# Designing a minibinder against a bacterial carbohydrate kinase

Target, a bacterial carbohydrate kinase: MNLAEQEKPRAFGTGLIALDLVTSANLNLPILAWAGGTCGNVLSILAYLGWESYPIARMNGDPASERVKADMSRWGVKLDFASCEPTSHTPIIIQEIRRGRDGSPTHRFSWSCPRCGQWLPSFRPVTRHAVDVVGDEIKRAQVFFLDRVSRAALTLAARAADAGAIIMFEPAGKSDPKLFAEALQLAHIVKYADQRLSDADGAMTSGTATVLEVQTTGIQGLRYRHRLAEHPSDWVHLPAVSAPQLVDNCGSGDWCSAGLLSKIAPAGLSGLRSANIEHLTDALRYGQALAAWNCAFEGARGGMYAVERERFDDLIGKILDGCLGGPIPGLKVVAEETVSCPACPPAMHGRPERSHNSPLRRKMLSRRVA

Starting binder: MKFREVRLIDDGEEVLTVRRVGGNFFIDVSIKTPAQRRAAIRLMRWLLENAKLSKNELDALDEALTYFEDEARQ

Folding the sequences together gives this model.
């Protein structure tokens, strides 16, 4: 056997990569900033799991883009194609946590800066320019992930597929029906929340390339069907893996997606096509265990910050065995950085409402989300 | 469908409000029970399918919906 150093599997992807801002009605609390978005989370979690992850995006020089890139870079995400457009379009999503009259928390999602009222940047897909910049590098992918359809995303996906990559499509929101149908024809794995697509409109009915279709069903777990033989299987139900603690279920679908890919996809499409039912089931259960793990922590990727990587593997094994329950002691890192509105003119000077212990290092910028 | 505001009210309390104010788009959520969660998810899905929404509003509603669909079992 050749003992040369083993190459990491490579994931490329394009879609929603965002800056999440979490605020409070209490103006004495800091604004917390977090890199997010489904595509951003999946690629970052894969990097955490030992993949080379390549986001293809429009993160070019503005403050929101720089914060997202800094967070991703902390985890070893490869930013070679993160700024592959001449104009920047990094979405900013604000969540304000408020108290209702009965003291329970409520959430306001907004798309305007709470300080100046300006409309925040929105998502826009990459263009043909990005296709040209990525060029033949797309052929190195074992996985191409997308959660938003566009002509450029589908061109990249088709080229990746021709070179042997698995195309994973996690459809979100309403999209152009022609591009959506084309995505279903290209995708080998399609994953979505139950009722986002009817069974009649699902990937096994509509797409010819699809090997695995997954519907997540919340506390019921998930169901899947596959085409490892000539014909689609019936739906198989996998009950949910129990979370050791329920703190925040944000991002659990993305952990499930990354966990699934990490187990079934490192050899690309040829590996997926040679899988058996046991391999699919084990990969899906691993994804469920990662989702359950992250629910014990705040934020969509809190589980990446909680423990050393070696302990992470052990704890996931315990979750899979049903041997881990109850609170997990974790190191909470307090974010003390004040974030300026990227849509405002430079704000008139004002004093921060929060004390600082010391300047935060770059790696701590996004450790705490409400 | 066009709208200024859509509310889901249960027992006199707002569970979900989707509104447009001064060109801005807000989604307010206060879920206390599993039945409220299911109803809020159904309403957000219905809006994605039937409402006249800009690209930004579609993305916004989708992210909020995904947040609540990611329910975990204890």
């Amino acid at each position: 056997m050749n003992l040369a150093e083993q190459e990491k599997p490579r994931a490329f992807g394009t879609g929603l990569i965002a800056l999440d801002l979490v605020t409070s009605a209490n103006l004495n609390l800091p604004i917390l900033a977090w890199a997010g978005g489904t595509c951003g989370n999946v690629l970052s979690i894969l990097a955490y799991l030992g993949w080379e992850s390549y986001p293809i995006a429009r993160m070019n020089g503005d403050p929101a883009s720089e914060r997202v890139k800094a967070d991703m870079s902390r985890w070893g995400v490869k930013l070679d194609f993160a700024s592959c457009e001449p104009t920047s379009h990094t979405p900013i999503i604000i969540q304000e946590i408020r108290r209702g009259r009965d003291g329970s928390p409520t959430h306001r999602f907004s798309w305007s800066c709470p300080r100046c009222g300006q409309w925040l940047p929105s998502f826009r897909p990459v263009t043909r320019h990005a296709v040209d910049v990525v060029g033949d590098e797309i052929k190195r992918a074992q996985v191409f992930f997308l959660d938003r359809v566009s002509r450029a995303a589908l061109t990249l996906a088709a080229r990746a597929a021709d070179a042997g990559a698995i195309i994973m499509f996690e459809p979100a929101g309403k999209s152009d029906p022609k591009l959506f149908a084309e995505a279903l024809q290209l995708a080998h794995i399609v994953k979505y929340a139950d009722q986002r697509l009817s069974d009649a409109d699902g990937a096994m009915t509509s797409g010819t390339a699809t090997v695995l279709e997954v519907q997540t069903t919340g506390i019921q777990g998930l169901r899947y069907r596959h085409r490892l033989a000539e014909h689609p299987s019936d739906w198989v139900h996998l009950p949910a893996v129990s979370a050791p603690q329920l703190v925040d279920n944000c991002g659990s679908g993305d952990w499930c997606s990354a966990g699934l890919l990490s187990k079934i996809a490192p050899a690309g499409l040829s590996g997926l096509r040679s899988a058996n039912i046991e391999h699919l089931t084990d990969a899906l259960r691993y994804g469920q265990a990662l989702a359950a793990w992250n629910c014990a922590f705040e934020g969509a990727r809190g589980g990446m910050y909680a423990v050393e990587r070696e302990r992470f593997d052990d704890l996931i094994g315990k979750i899979l065995d049903g041997c881990l329950g109850g609170p997990i002691p974790g190191l909470k890192v307090v974010a003390e950085e004040t974030v300026s509105c990227p849509a405002c003119p430079p704000a008139m000077h004002g004093r921060p409402e929060r004390s600082h212990n010391s300047p935060l290092r770059r790696k701590m910028l996004s450790r705490r989300v409400a | 469908m066009k709208f200024r505001e859509v509310r889901l009210i249960d027992d006199g309390e707002e569970v979900l409000t989707v509104r447009r104010v001064g060109g801005n788009f807000f989604i307010d959520v206060s879920i206390k029970t599993p039945a409220q969660r299911r109803a809020a998810i159904r309403l957000m899905r219905w809006l994605l399918e039937n409402a006249k929404l800009s690209k930004n509003e579609l993305d916004a509603l989708d992210e909020a919906l995904t947040y609540f669909e990611d329910e975990a079992r204890q």

All structures and binding outcomes described here are computed predictions, not measurements.

## Strand 3 and helix 2

Variant 1 makes the substitutions D28E and D70L. Binder D28 forms a salt bridge with target R108, and D70 has a backbone hydrogen bond to target N249. How does the pair affect binding?

Prediction: Unfavourably; binding suffers, and the starting binder remains the working design. The variant cannot be placed reliably on the target, so there are no contacts to explain the loss.

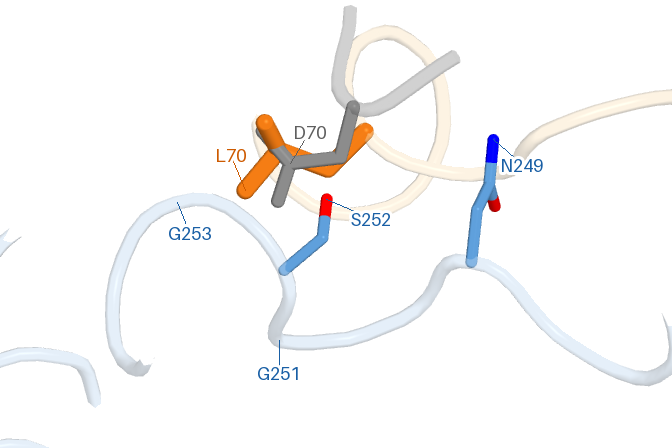
D70L laid onto the earlier pose, with the old side chain gray, the new one orange, and target N249, G251, S252 and G253 blue. The close-ups each come from a single predicted structure, whose polar contacts are dashed; some don't hold up in repeat predictions, and the text doesn't count them.

Variant 2 combines A64I, Y67W and R73G. Binder A64 has no stable contact, Y67 rests against target F109 and C250, and R73 hydrogen-bonds to target A240, S242 and A243. Should we worry about binding?

Prediction: No, it should improve, and this becomes the working design. I64 meets target F109 and W111, W67 meets target F109, R368 and V369, and G73 gives up the arginine's bonds as the pose shifts. Added hydrophobic packing may outweigh that loss, though no substitution is tested alone.

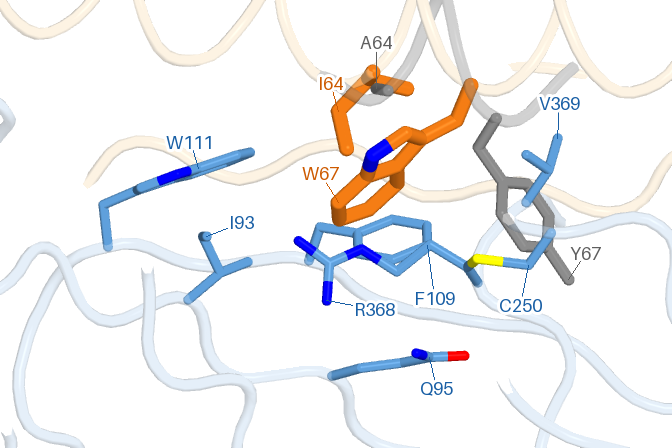
Y67W and A64I with target F109, W111, C250, R368 and V369.

Variant 3 introduces I27F and E57K. Binder I27 pairs its backbone with target F109 and touches W111, while binder E57 lies against target W119. True or false: these substitutions cost binding.

Prediction: True, much binding is lost, and the variant is dropped. F27 keeps the backbone bond and contacts target F109 and W111, K57 moves to W111, and binder F25 loses target W119. A bulkier ring or the charge reversal could be displacing the binder.

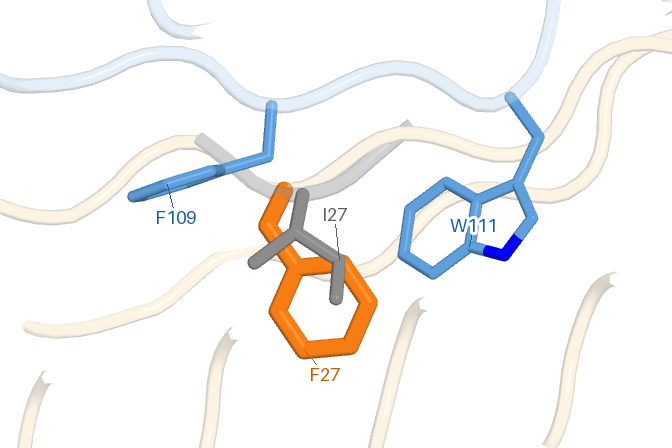
I27F with target F109 and W111.

Variant 4 carries D28T, N56R and E71Q. Binder D28 pairs with target R108, N56 touches target W119, and E71 contacts target N249. Is this a gain or a loss for binding?

Prediction: Seemingly a gain, and all three are carried forward. T28 only grazes R108, R56 stays on W119, and Q71 hydrogen-bonds to N249. In the shifted pose, binder S30 bonds to target T106 and binder R19 no longer sits near R108. Less repulsion between those arginines may help offset the lost salt bridge.

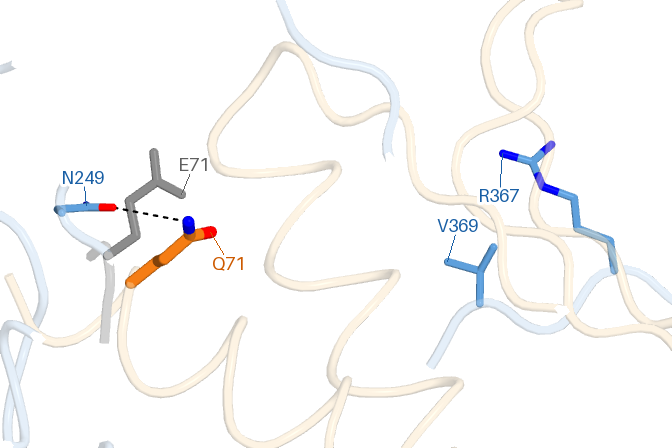
E71Q with target N249, R367 and V369.

Variant 5 makes E57R and E69K in helix 2. Binder E57 touches target W119, and E69 touches target A193 while forming a salt bridge with R196. Would it bind more weakly than the working design, or more strongly?

Prediction: Much more weakly, most likely, so it is set aside. R57 and K69 still touch W119 and A193, but the salt bridge disappears and binder R19 returns near target R108. Placing lysine near a target arginine is a plausible penalty, although position 57 may also contribute.

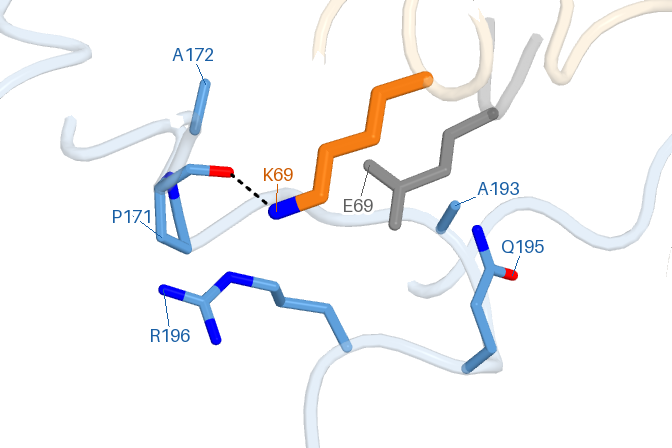
E69K with target A193, Q195 and R196.

## The binder's sheet and its surroundings

Variant 6 brings R4W, E5Q and I31M, at binder positions with no consistent target contact. Could they weaken the interaction?

Prediction: Yes, they likely do, and none is kept. The new residues make no consistent contact either, so the interface does not explain this result.

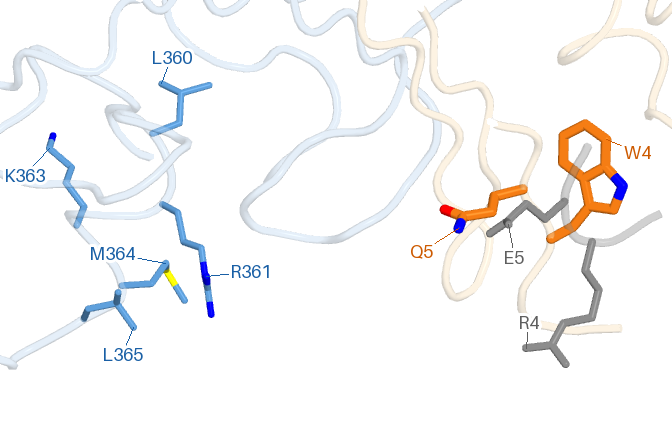
E5Q and R4W with target L360, R361, K363, M364 and L365.

Variant 7 joins S30N, D59V and A60S. Binder S30 hydrogen-bonds to target T106, D59 has no stable partner in the working design, and A60 sits against target W111. What is the effect on binding?

Prediction: Strongly unfavourable, and the working design stands. N30 merely brushes T106, V59 grazes target F123, and S60 stays against W111. The lost hydrogen bond, or a polar hydroxyl beside the tryptophan, may account for the drop.

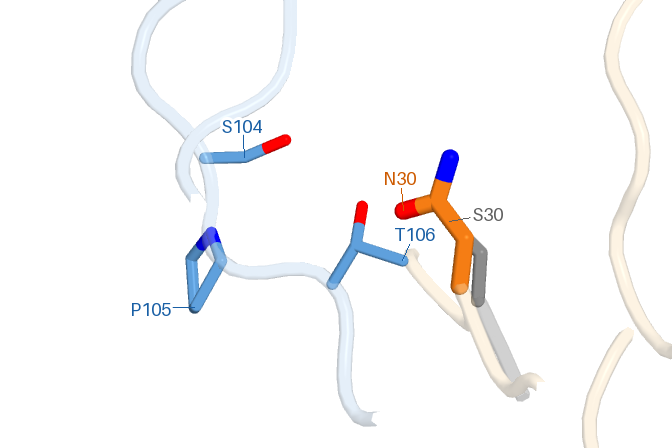
S30N with target S104, P105 and T106.

Variant 8 contains R7F, F26K and E63G. Binder R7 grazes target R368, F26 lies over target R108 and S110, and E63 meets target L16 and I93. Is there reason to fear for binding?

Prediction: Yes, binding should worsen greatly, so the variant is discarded. F7 and G63 have no stable contacts, and K26 only skims target F109 and S110. Lost packing is a likely cause; lysine also brings positive charge near R108, and glycine tends to destabilise helices.

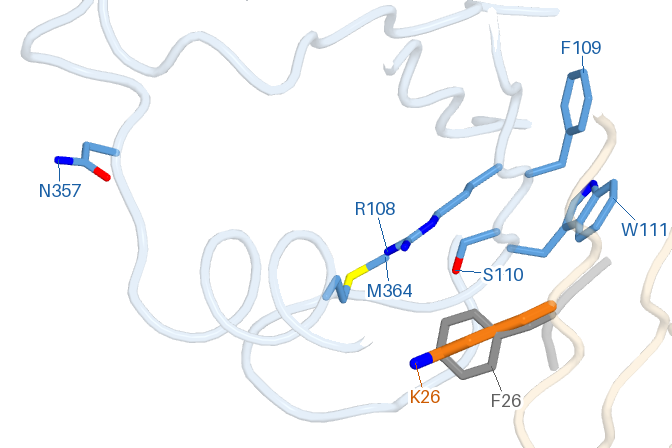
F26K with target R108, F109, S110 and W111.

Variant 9 makes F3L near the binder's N-terminus and I9E in strand 1. Neither original residue steadily touches the target. True or false: the pair sacrifices some binding.

Prediction: True, binding is lost, and the pair is not retained. L3 and E9 also lack stable contacts, leaving the cause unclear. An effect on the binder's own fold is possible, since glutamate suits strands less well than isoleucine.

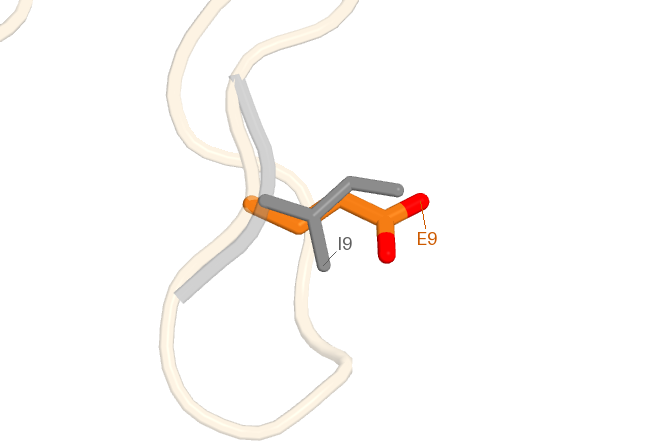
I9E, with the old binder laid onto the new pose and no target residue near enough to draw.

Variant 10 combines L8W, I27Y and W67Y. Binder L8 has no stable contact, I27 engages target F109 and W111, and W67 rests on target F109 and C250. Does binding gain or lose?

Prediction: Seemingly a large loss, leaving the working design unchanged. No dependable pose emerges to explain it. Both variants with an aromatic residue at position 27 fare badly, which suggests limited room there, but each has other substitutions.

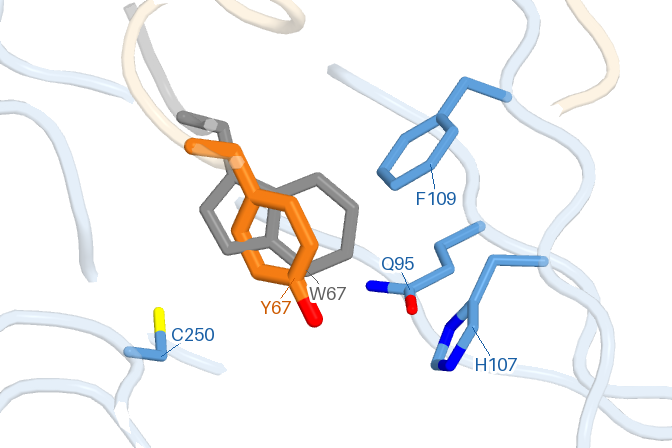
W67Y with target Q95, H107, F109 and C250.

Variant 11 introduces R19E and N24R. Binder R19 currently has no stable contact, and N24 hydrogen-bonds to target S112. Would binding be weaker or stronger than in the working design?

Prediction: Stronger, most likely, and both join the working design. E19 forms a salt bridge with target R108, while R24 touches S112 without the hydrogen bond. The pose shifts, bringing binder T28 against R108 and letting binder R56 bond to the backbone of target L120. Complementing the charge of R108 is a plausible reason, though the two substitutions are not separated.

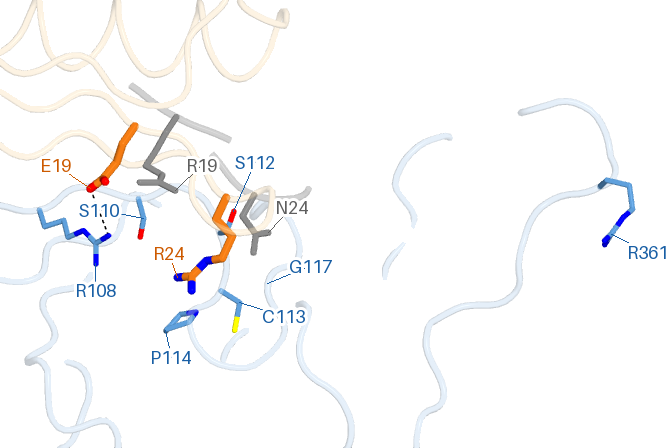
N24R and R19E with target R108, S110, S112 and P114.

## Helix 2 and the far end of strand 3

Variant 12 carries K32M, D62K and F68L. Binder K32 has a salt bridge with target D102. Binder D62 has another with target R196 and bonds to the backbone of G173 and K174, while binder F68 has no stable contact. Could the interaction weaken?

Prediction: Unlikely; it should stay similar, and the working design is retained. None of the new residues holds a contact, but in the shifted pose binder R24 gains contacts with target S112 and P114, and binder I31 meets target P105. Either these compensate, or the two salt bridges contribute little.

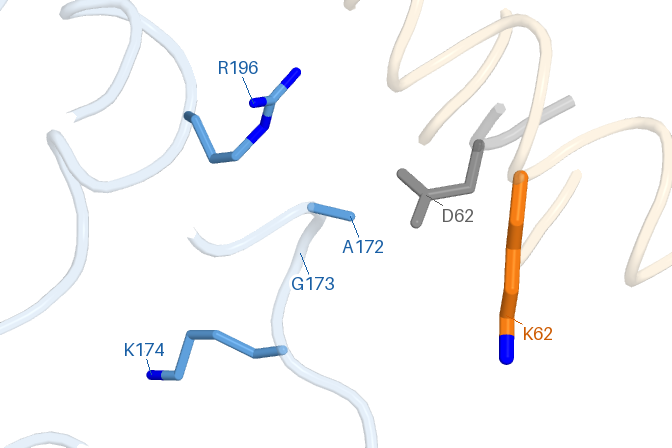
D62K with target A172, G173, K174 and R196.

Variant 13 makes S30Y, E49Y and D62E. Binder S30 bonds to target T106, E49 has no stable partner, and D62 engages target G173, K174 and R196. How would you characterise the effect on binding?

Prediction: Unfavourable; binding suffers, and the variant is dropped. Y30 still touches T106 but bonds to target D102 instead, Y49 finds no partner, and E62 keeps the salt bridge while losing the bond to G173. Since variant 12 tolerates larger losses at position 62, the bulk of Y30 is a reasonable but unproven suspect.

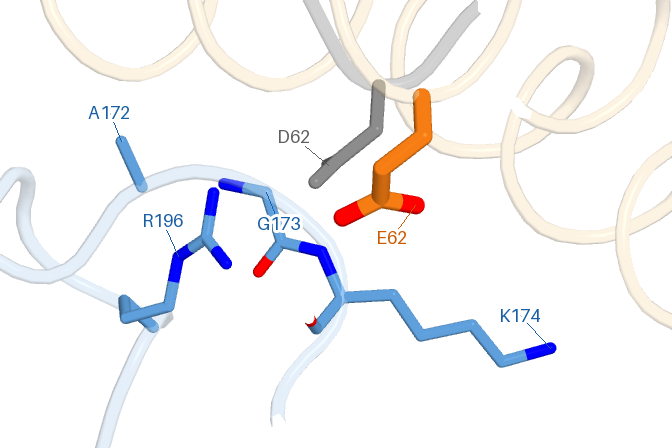
D62E with target A172, G173, K174 and R196.

Variant 14 brings R56N, I64A and W67R. Binder R56 contacts target W119, L120 and S122, I64 touches target F109 and W111, and W67 touches target F109 and C250. Should we be concerned for binding?

Prediction: No, it seems about the same, and the working design stays. N56 keeps only W119 and A64 only W111. R67 preserves the tryptophan's packing partners and adds a salt bridge with target D20, which may balance the contacts lost by the smaller residues.

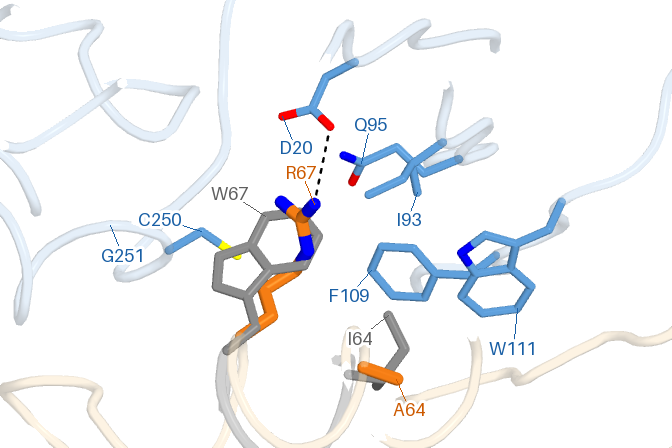
W67R and I64A with target D20, F109, W111 and C250.

Variant 15 combines R56L, L65Y and F68R. Binder R56 lies against target W119 and S122 and bonds to the L120 backbone. Binder L65 grazes target R196, and F68 has no stable contact. True or false: this set costs binding.

Prediction: True, and the loss is large, so none is kept. L56 retains only W119, Y65 touches R196 and bonds to the backbone of target Q195, and R68 has no partner. The pose shifts and binder R45 loses its bond to Q195. Variant 14 tolerates the same lost contacts at position 56, so crowding by the tyrosine may matter here.

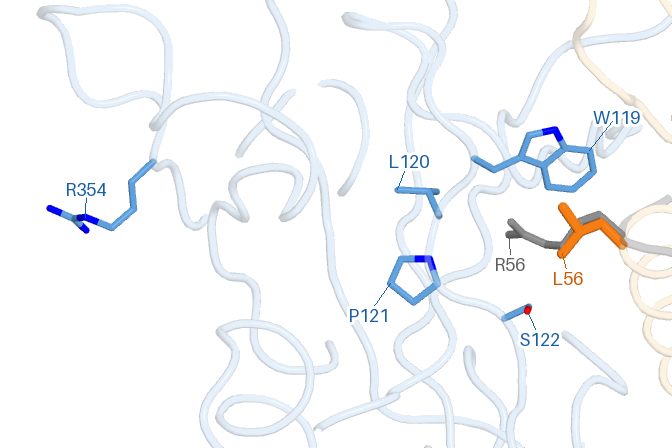
R56L with target W119, L120, P121 and S122.

## The whole interface

The best design is variant 11, which carries R19E, N24R, D28T, N56R, A64I, Y67W, E71Q and R73G. It is predicted to bind far better than the starting binder, with a confidently modelled interface.

Final binder: MKFREVRLIDDGEEVLTVERVGGRFFITVSIKTPAQRRAAIRLMRWLLENAKLSKRELDALDEILTWFEDQAGQ

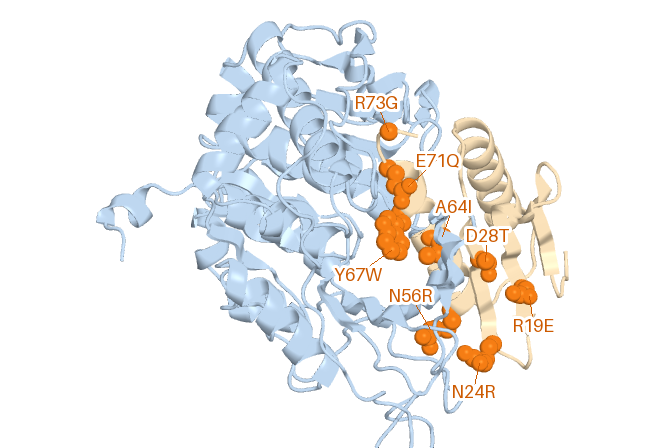
The final complex, with the target pale blue, the binder pale orange, and side chains that differ from the start as orange spheres.

The predictions favour a binder whose strand 3 pairs, through the backbones of I27 and V29, with target F109 and H107. Because substitutions always come in groups, side-chain preferences are inferences. The favoured strand has aromatic F25 and F26, isoleucine at 27 and a small serine at 30. Near target R108, an acidic residue at binder position 19 appears useful, and a neutral threonine suffices at 28.

On helix 2, the predictions favour nonpolar A60 and I64 against target W111, and a large side chain at 67 against target F109 and C250. Tryptophan serves there, and arginine is tolerated alongside A64 and N56. They also favour keeping binder E57, E63 and E69, the last paired with target R196. The contacts of binder K32, D62 and the original R73 appear more expendable.

The predictions argue against aromatic residues at binder position 27, positive charges at 26, 57 or 69, larger residues at 30 and glycine at 63. They also counsel care near the binder's N-terminus, where variants lose predicted binding even without steady target contacts at the substituted positions.